Changes to a nanobody against a Methylophilus BLUF domain-containing protein

Target, the BLUF domain-containing protein from unclassified Methylophilus: MKFVLYTSALDQSKYDPSIVSDIIRHARKQNVKHSITGVLLFDGSTFTQYIEGQADGVDRLMEKILLDERHNRVFIITVGATQTRLYDKWELGYIDLTSQASDPKNIISKKDLNVKAFHKLIDRFVVG

Starting nanobody (both chains numbered sequentially): QVQLQESGGGLVQAGGSLRLSCAASAAVDSFSYVGWYRQAPGKERAAAAAAFSGSSGAAADSVKGRFTISRDNAKNTVYLQMNSLKPEDTAVYYCAAFINRPDSENYWGQGTQVTVSS

In silico complex, binder last:
């Protein structure tokens, strides 16, 4: 199996709380369609996502994400192989750091983020 | 570490074709991602075509059927074939790649200008 850890940005000039929930709802539908599981963190402006699944399904989904003209600023942190799913319970687990931390944008250091640090970070928060 | 250099841009009449090249200093079959982005005057940079490892790639809806991304592993080059060009395709085109190595990074070229005259 394959995984991708990546970030994307929410356009702050068009922010609406319903936009975040619509993004998550759409992502969950796409994840079911491609047999993908994963988790997403939102810090108020940036999404950080880990997705996992069969290589072909992950590749097709990533191409759709990268080519969505309404989302630009996708930044890949790492791509790798995994033998097992870490988040097989969720089409997309969601963590809203703005509701669970006092300084959400300081929780994630994107320069130092790797897969192990990301998974350790996920364990600190309630997944919805 | 990895250098990407675009070429093949220029002035072309509407309806014409161009083929952009992106020469890489590393083997292109080692790229987990290759893509072509474009930035029109006064607009944000947006992806035009992309291929994730193990796929033939796809193009954005605005250029689907007209633009095709490809790789030539023997030449360490990524291509963007642009057909049926329109004035709205006028932009600086950037090659981008991601290499999954110990120092995994996203790499960008410096860009090549494409100008489509009516």
């Amino acid at each position: 199996m394959k995984f991708v850890l990546y970030t994307s940005a929410l356009d702050q000039s068009k922010y609406d709380p319903s936009i975040v929930s619509d993004i998550i709802r759409h992502a969950r539908k796409q994840n079911v369609k491609h047999s993908i599981t994963g988790v997403l963190l939102f810090d108020g402006s940036t999404f950080t996502q880990y997705i996992e699944g069969q290589a072909d399904g992950v590749d097709r989904l990533m191409e759709k994400i990268l080519l969505d003209e309404r989302h630009n600023r996708v930044f890949i942190i790492t791509v790798g192989a995994t033998q097992t799913r870490l988040y097989d319970k969720w089409e997309l687990g969601y963590i809203d750091l703005t509701s669970q931390a006092s300084d959400p944008k300081n929780i994630i250091s994107k320069k130092d983020l790797n897969v192990k640090a990301f998974h350790k970070l996920i364990d600190r928060f309630v997944v919805g | 570490q990895v250098q990407l250099q675009e070429s093949g841009g220029g002035l072309v009449q509407a309806g014409g074709s161009l083929r952009l090249s992106c020469a890489a200093s590393a083997a292109v079959d080692s790229f987990s991602y290759v893509g072509w982005y474009r930035q029109a005057p006064g607009k944000e940079r947006a992806a035009a075509a992309a291929a994730f490892s193990g796929s033939s790639g796809a193009a954005a809806d605005s250029v689907k059927g007209r633009f095709t991304i490809s790789r030539d592993n023997a030449k360490n080059t990524v291509y963007l074939q642009m057909n049926s060009l329109k004035p709205e395709d006028t932009a600086v085109y950037y090659c981008a790649a991601f290499i999954n190595r110990p120092d995994s990074e996203n790499y960008w070229g410096q860009g090549t200008q494409v100008t489509v005259s009516s």

All structures and effects of sequence changes were inferred from computational predictions, not measured.

Round 1. Carrying A59P/F98Y, the binder was unchanged in predicted binding, and the starting design remained the reference. In CDR3, Y98 lay against target I76 and V79 as phenylalanine had, so the hydroxyl seemed tolerated. In CDR2, position 59 still only grazed target L67.

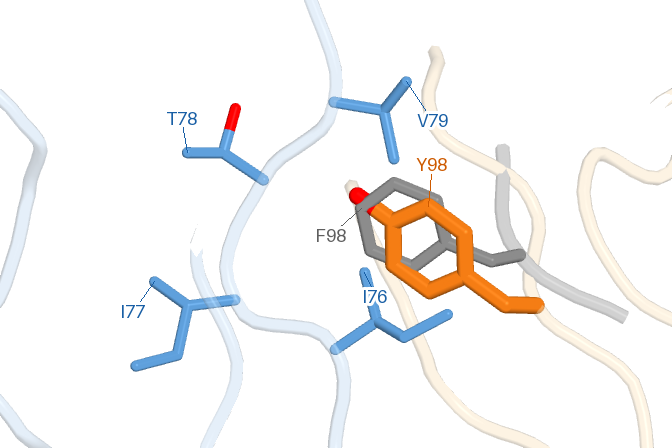
F98Y beside target I76, I77, T78 and V79, with the old side chain gray, the new one orange and target residues blue. Throughout, dashed lines are the polar contacts of just the one model drawn; the text follows the consensus of the predictions, so the two can differ.

Round 2. With S55R/G57A, engagement with the target was predicted to be impaired, and the pair was dropped. In CDR2, S55 had hydrogen-bonded to target E63 and G57 had brushed it; neither replacement kept a stable contact. Arginine formed no salt bridge, perhaps being too long for a spot that suited a short hydroxyl.

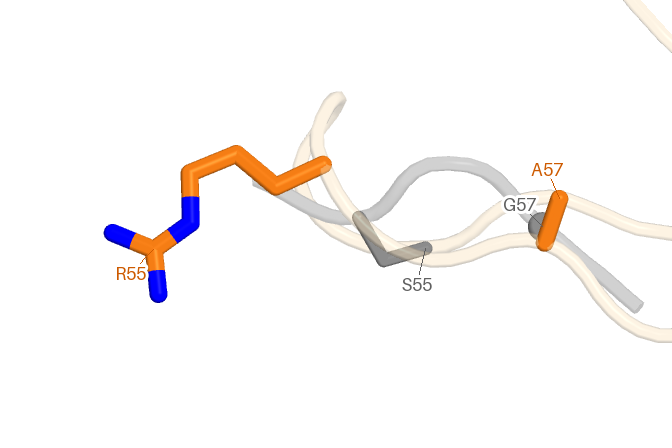
S55R/G57A, with the old binder overlaid on the new pose and no target residue near enough to draw.

Round 3. The F52K/G57N variant was predicted to bind far worse and was discarded. F52 in CDR2 had rested on target V4, D59, M62, E63, L66, I76 and V79, with a backbone hydrogen bond to E63. The variant could not be placed reliably. A charge on this largely hydrophobic patch was a plausible cause, as was losing glycine 57.

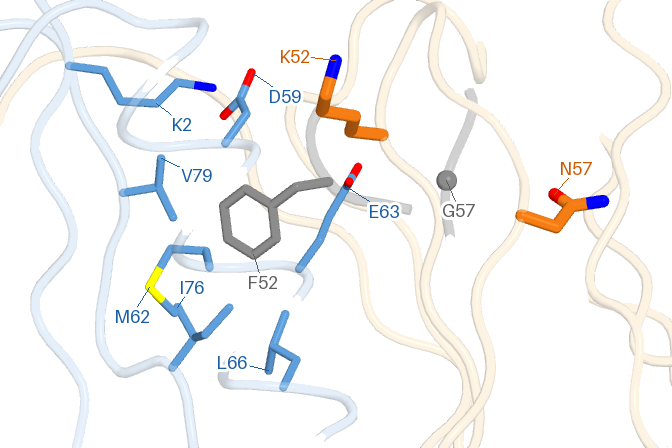
F52K/G57N with target K2, D59, M62, E63, L66, I76 and V79.

Round 4. The F52R/N100S form gripped the target less tightly in the model and was not kept. The pose shifted: R52 made a salt bridge with target E63, but left the hydrophobic residues and approached the like charge of target R60. In CDR3, S100 still touched target V79 but lacked asparagine's hydrogen bonds to target T78 and the V79 backbone. The salt bridge apparently did not repay these losses.

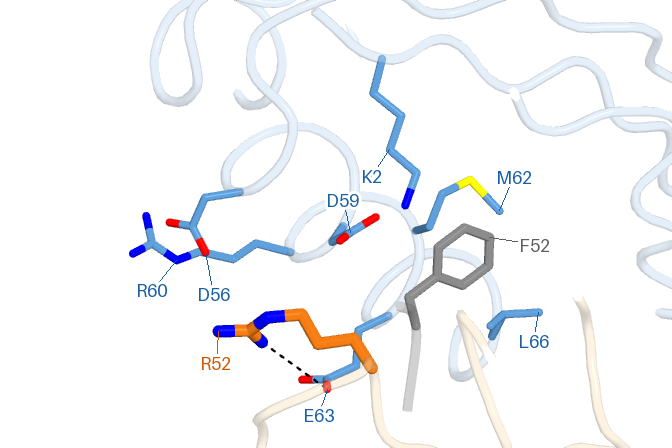
F52R with target K2, D56, D59, R60, M62, E63 and L66.

Round 5. The G57Y/F98W variant was a drop, with far worse predicted binding. No dependable pose emerged, so new contacts could not be read. Either ring might have crowded the interface, where G57 had skimmed target E63 and F98 had met target I76 and V79.

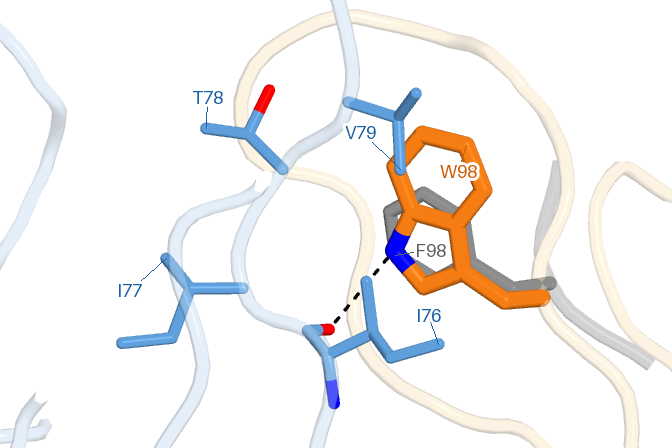
F98W with target I76, I77, T78 and V79.

Round 6. The F52M/G54S variant was expected to bind more tightly and became the reference. M52 retained the packing on target D59, M62 and E63 and the backbone bond to E63, but gave up target V4, L66, I76 and V79. Its CDR2 neighbor S54 only brushed target D59, as glycine had. The contacts did not explain the gain, though flexible, uncharged methionine may have fitted the helix surface well.

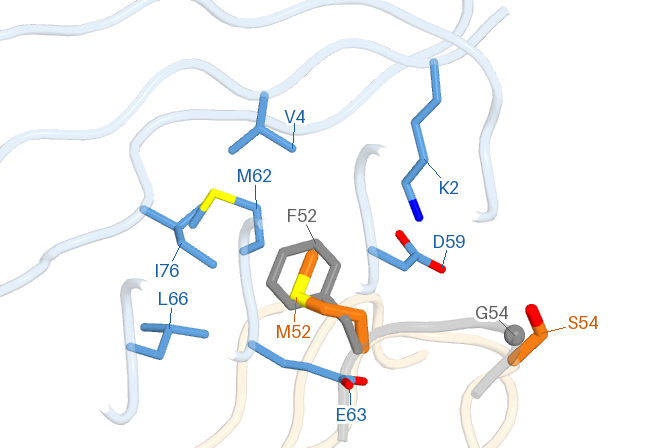
F52M/G54S with target K2, V4, D59, M62, E63, L66 and I76.

Round 7. Carrying A51V/S53A in CDR2, the binder was impaired in predicted binding, and the reference stood. Position 51 remained marginal to target E63, while A53 could not make serine's hydrogen bond to target K2. That loss may have mattered more than a new salt bridge between framework E44 and target R73.

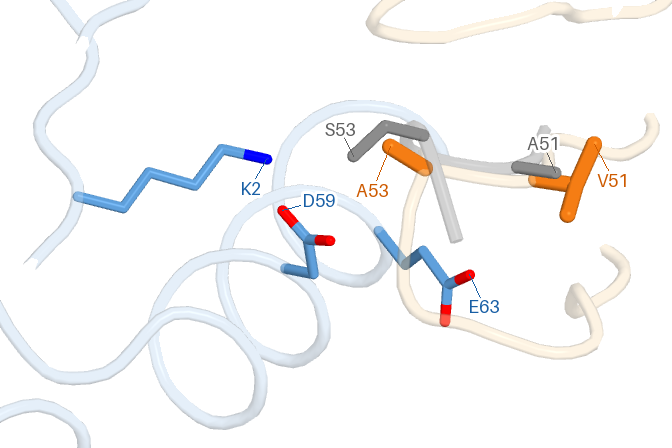
A51V/S53A with target K2, D59 and E63.

Round 8. With N100V/S104W in CDR3, modelled engagement was weakened, and both changes were set aside. W104 reached target F75, whereas serine had only skirted target I77 and T78. V100 leaned on target T78 but lost both of asparagine's hydrogen bonds, and the bond from binder S53 to target K2 also disappeared. As in round 4, the target strand seemed to prefer an amide at binder position 100.

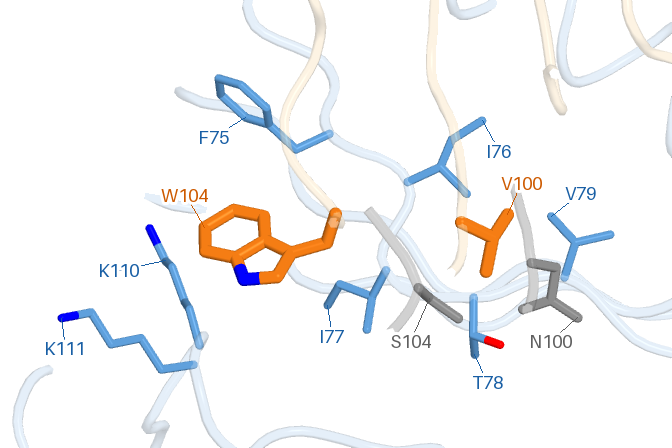
N100V/S104W with target F75, I76, I77, T78, V79, K110 and K111.

Round 9. The S32R/Y33H variant, altered in CDR1, bound worse in the prediction and was rejected. R32 traded packing on target V79 for a hydrogen bond to its backbone, while binder N100 lost its own bond there, suggesting competition. The smaller, more polar H33 kept target I76 but lost tyrosine's contact with target L66.

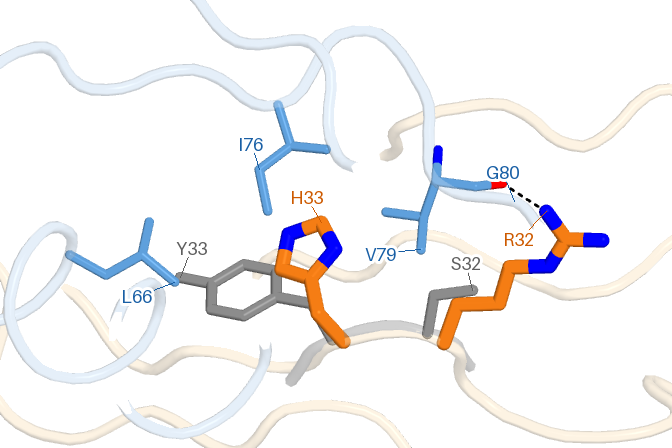
S32R/Y33H with target L66, I76, V79 and G80.

Round 10. The Y33F/F98L form was predicted to grip about as tightly, leaving the reference in place. F33 covered target L66 and I76 as tyrosine had, so the hydroxyl looked dispensable. In the reference, F98 spanned target I76 through V79; L98 touched only I76, which hinted that this was its most useful contact.

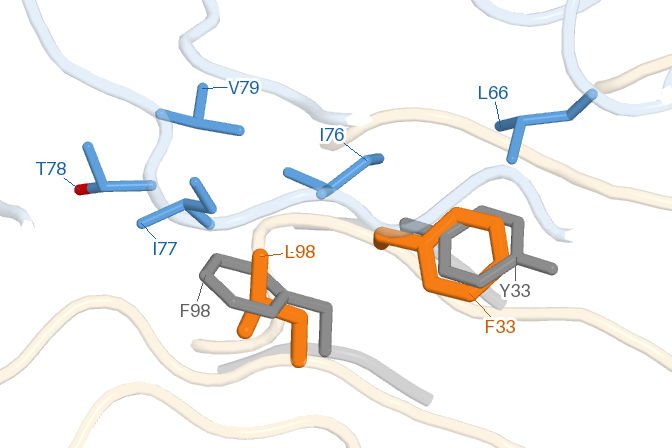
Y33F/F98L with target L66, I76, I77, T78 and V79.

Round 11. The G57F/F98Y variant was a drop, with worse computed binding. Y98 kept target I76 and hydrogen-bonded to the target I77 backbone, but lost packing along the strand. F57 hardly reached target E63, and CDR2 lost its S53 and S55 hydrogen bonds and the packing of A50 on target L67. Since F98Y had been tolerated in round 1, G57F was the likelier cause.

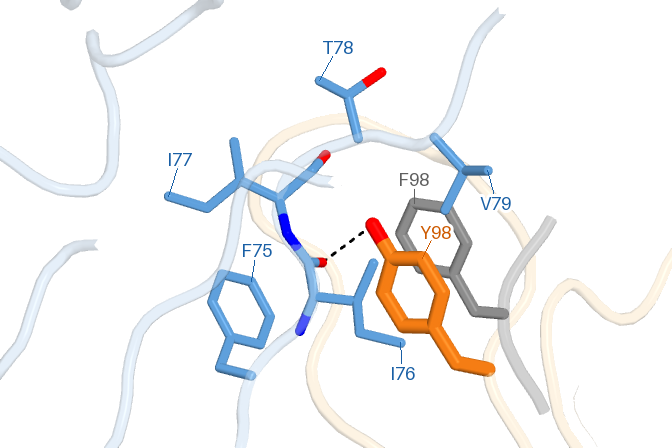
F98Y with target F75, I76, I77, T78 and V79.

Round 12. The S53N/I99R variant was expected to bind about as tightly as the reference and was not adopted. Position 99 in CDR3 made no lasting target contact before or after. N53 lost the hydrogen bond to target K2 and merely grazed target D59, so that bond alone probably did not account for round 7.

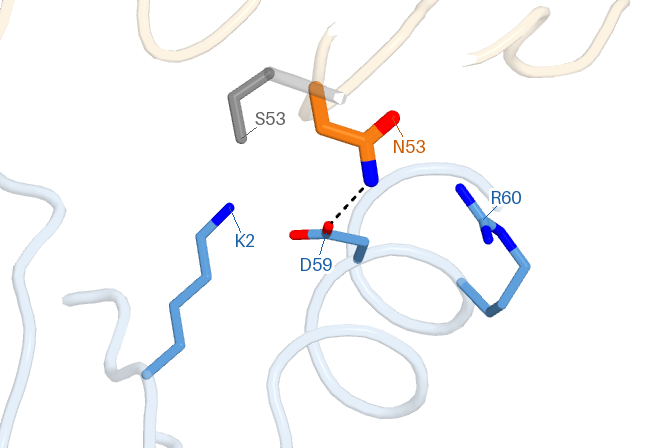
S53N with target K2, D59 and R60.

Round 13. Carrying S32F/A51Y, the binder was poorer in predicted binding, and the reference was retained. F32 extended serine's contact with target V79 to target K2 and I76, while Y51 stayed at the fringe of target E63. The contacts offered no explanation, though both variants that enlarged A51 had fared worse.

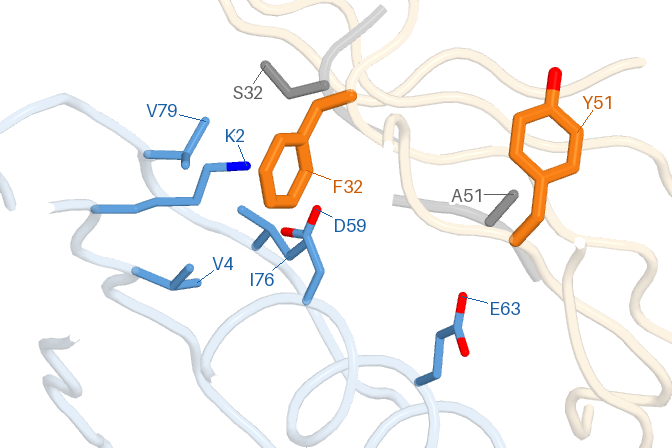
S32F/A51Y with target K2, V4, D59, E63, I76 and V79.

Round 14. With S32K/A59P, engagement was expected to suffer, and the pair was dropped. K32 still lay on target V79 and P59 still skimmed target L67, so the contacts revealed little. A59P had been tolerated in round 1, which cast suspicion on the long, charged lysine beside a nonpolar valine.

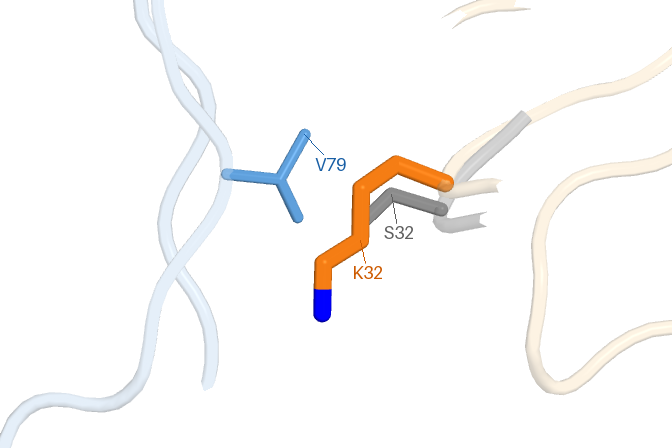
S32K with target V79.

Round 15. The S104P/N106Y variant was predicted to bind better and became the reference. In CDR3, Y106 kept asparagine's packing on target F75 and its hydrogen bond to the target I76 backbone, and added packing on I76. P104, like serine, only skirted target I77 and T78. Binder M52 regained target I76, while binder A47 and F98 lost target L67 and V79, respectively. The ring may have covered the hydrophobic strand better and proline may have stiffened the loop, but neither was tried alone.

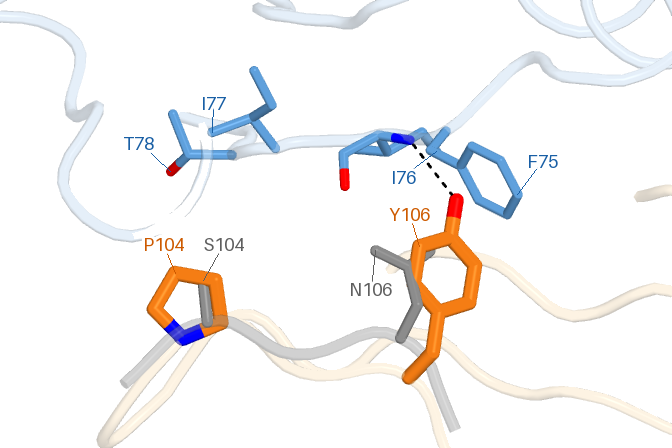
S104P/N106Y with target F75, I76, I77 and T78.

The best design carried F52M/G54S/S104P/N106Y and was predicted to bind better than the start, with moderate confidence in its interface: QVQLQESGGGLVQAGGSLRLSCAASAAVDSFSYVGWYRQAPGKERAAAAAAMSSSSGAAADSVKGRFTISRDNAKNTVYLQMNSLKPEDTAVYYCAAFINRPDPEYYWGQGTQVTVSS

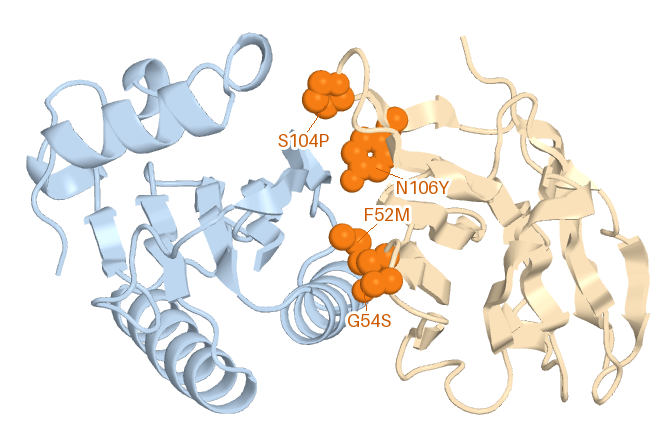
The final complex, with the target pale blue, the binder pale orange and the changed side chains as orange spheres.

The predictions favored a binder that covered both the target helix from D59 to L67 and the strand from F75 to V79. On the helix, they favored an uncharged, hydrophobic residue at binder position 52, with methionine in the best design, and small polar S54 and S55 bonding to target D59 and E63. Around target I76, they favored Y or F at binder position 33, F at 98 (Y and L were tolerated), and Y106 paired with P104. Binder N100 supplied hydrogen bonds to target T78 and V79.

The predictions disfavored variants with positive charges at binder positions 32, 52 or 55, larger residues at 32 or 51, or any tested replacement of G57 or N100. Because every change came paired with another, these single-position preferences remained inferences.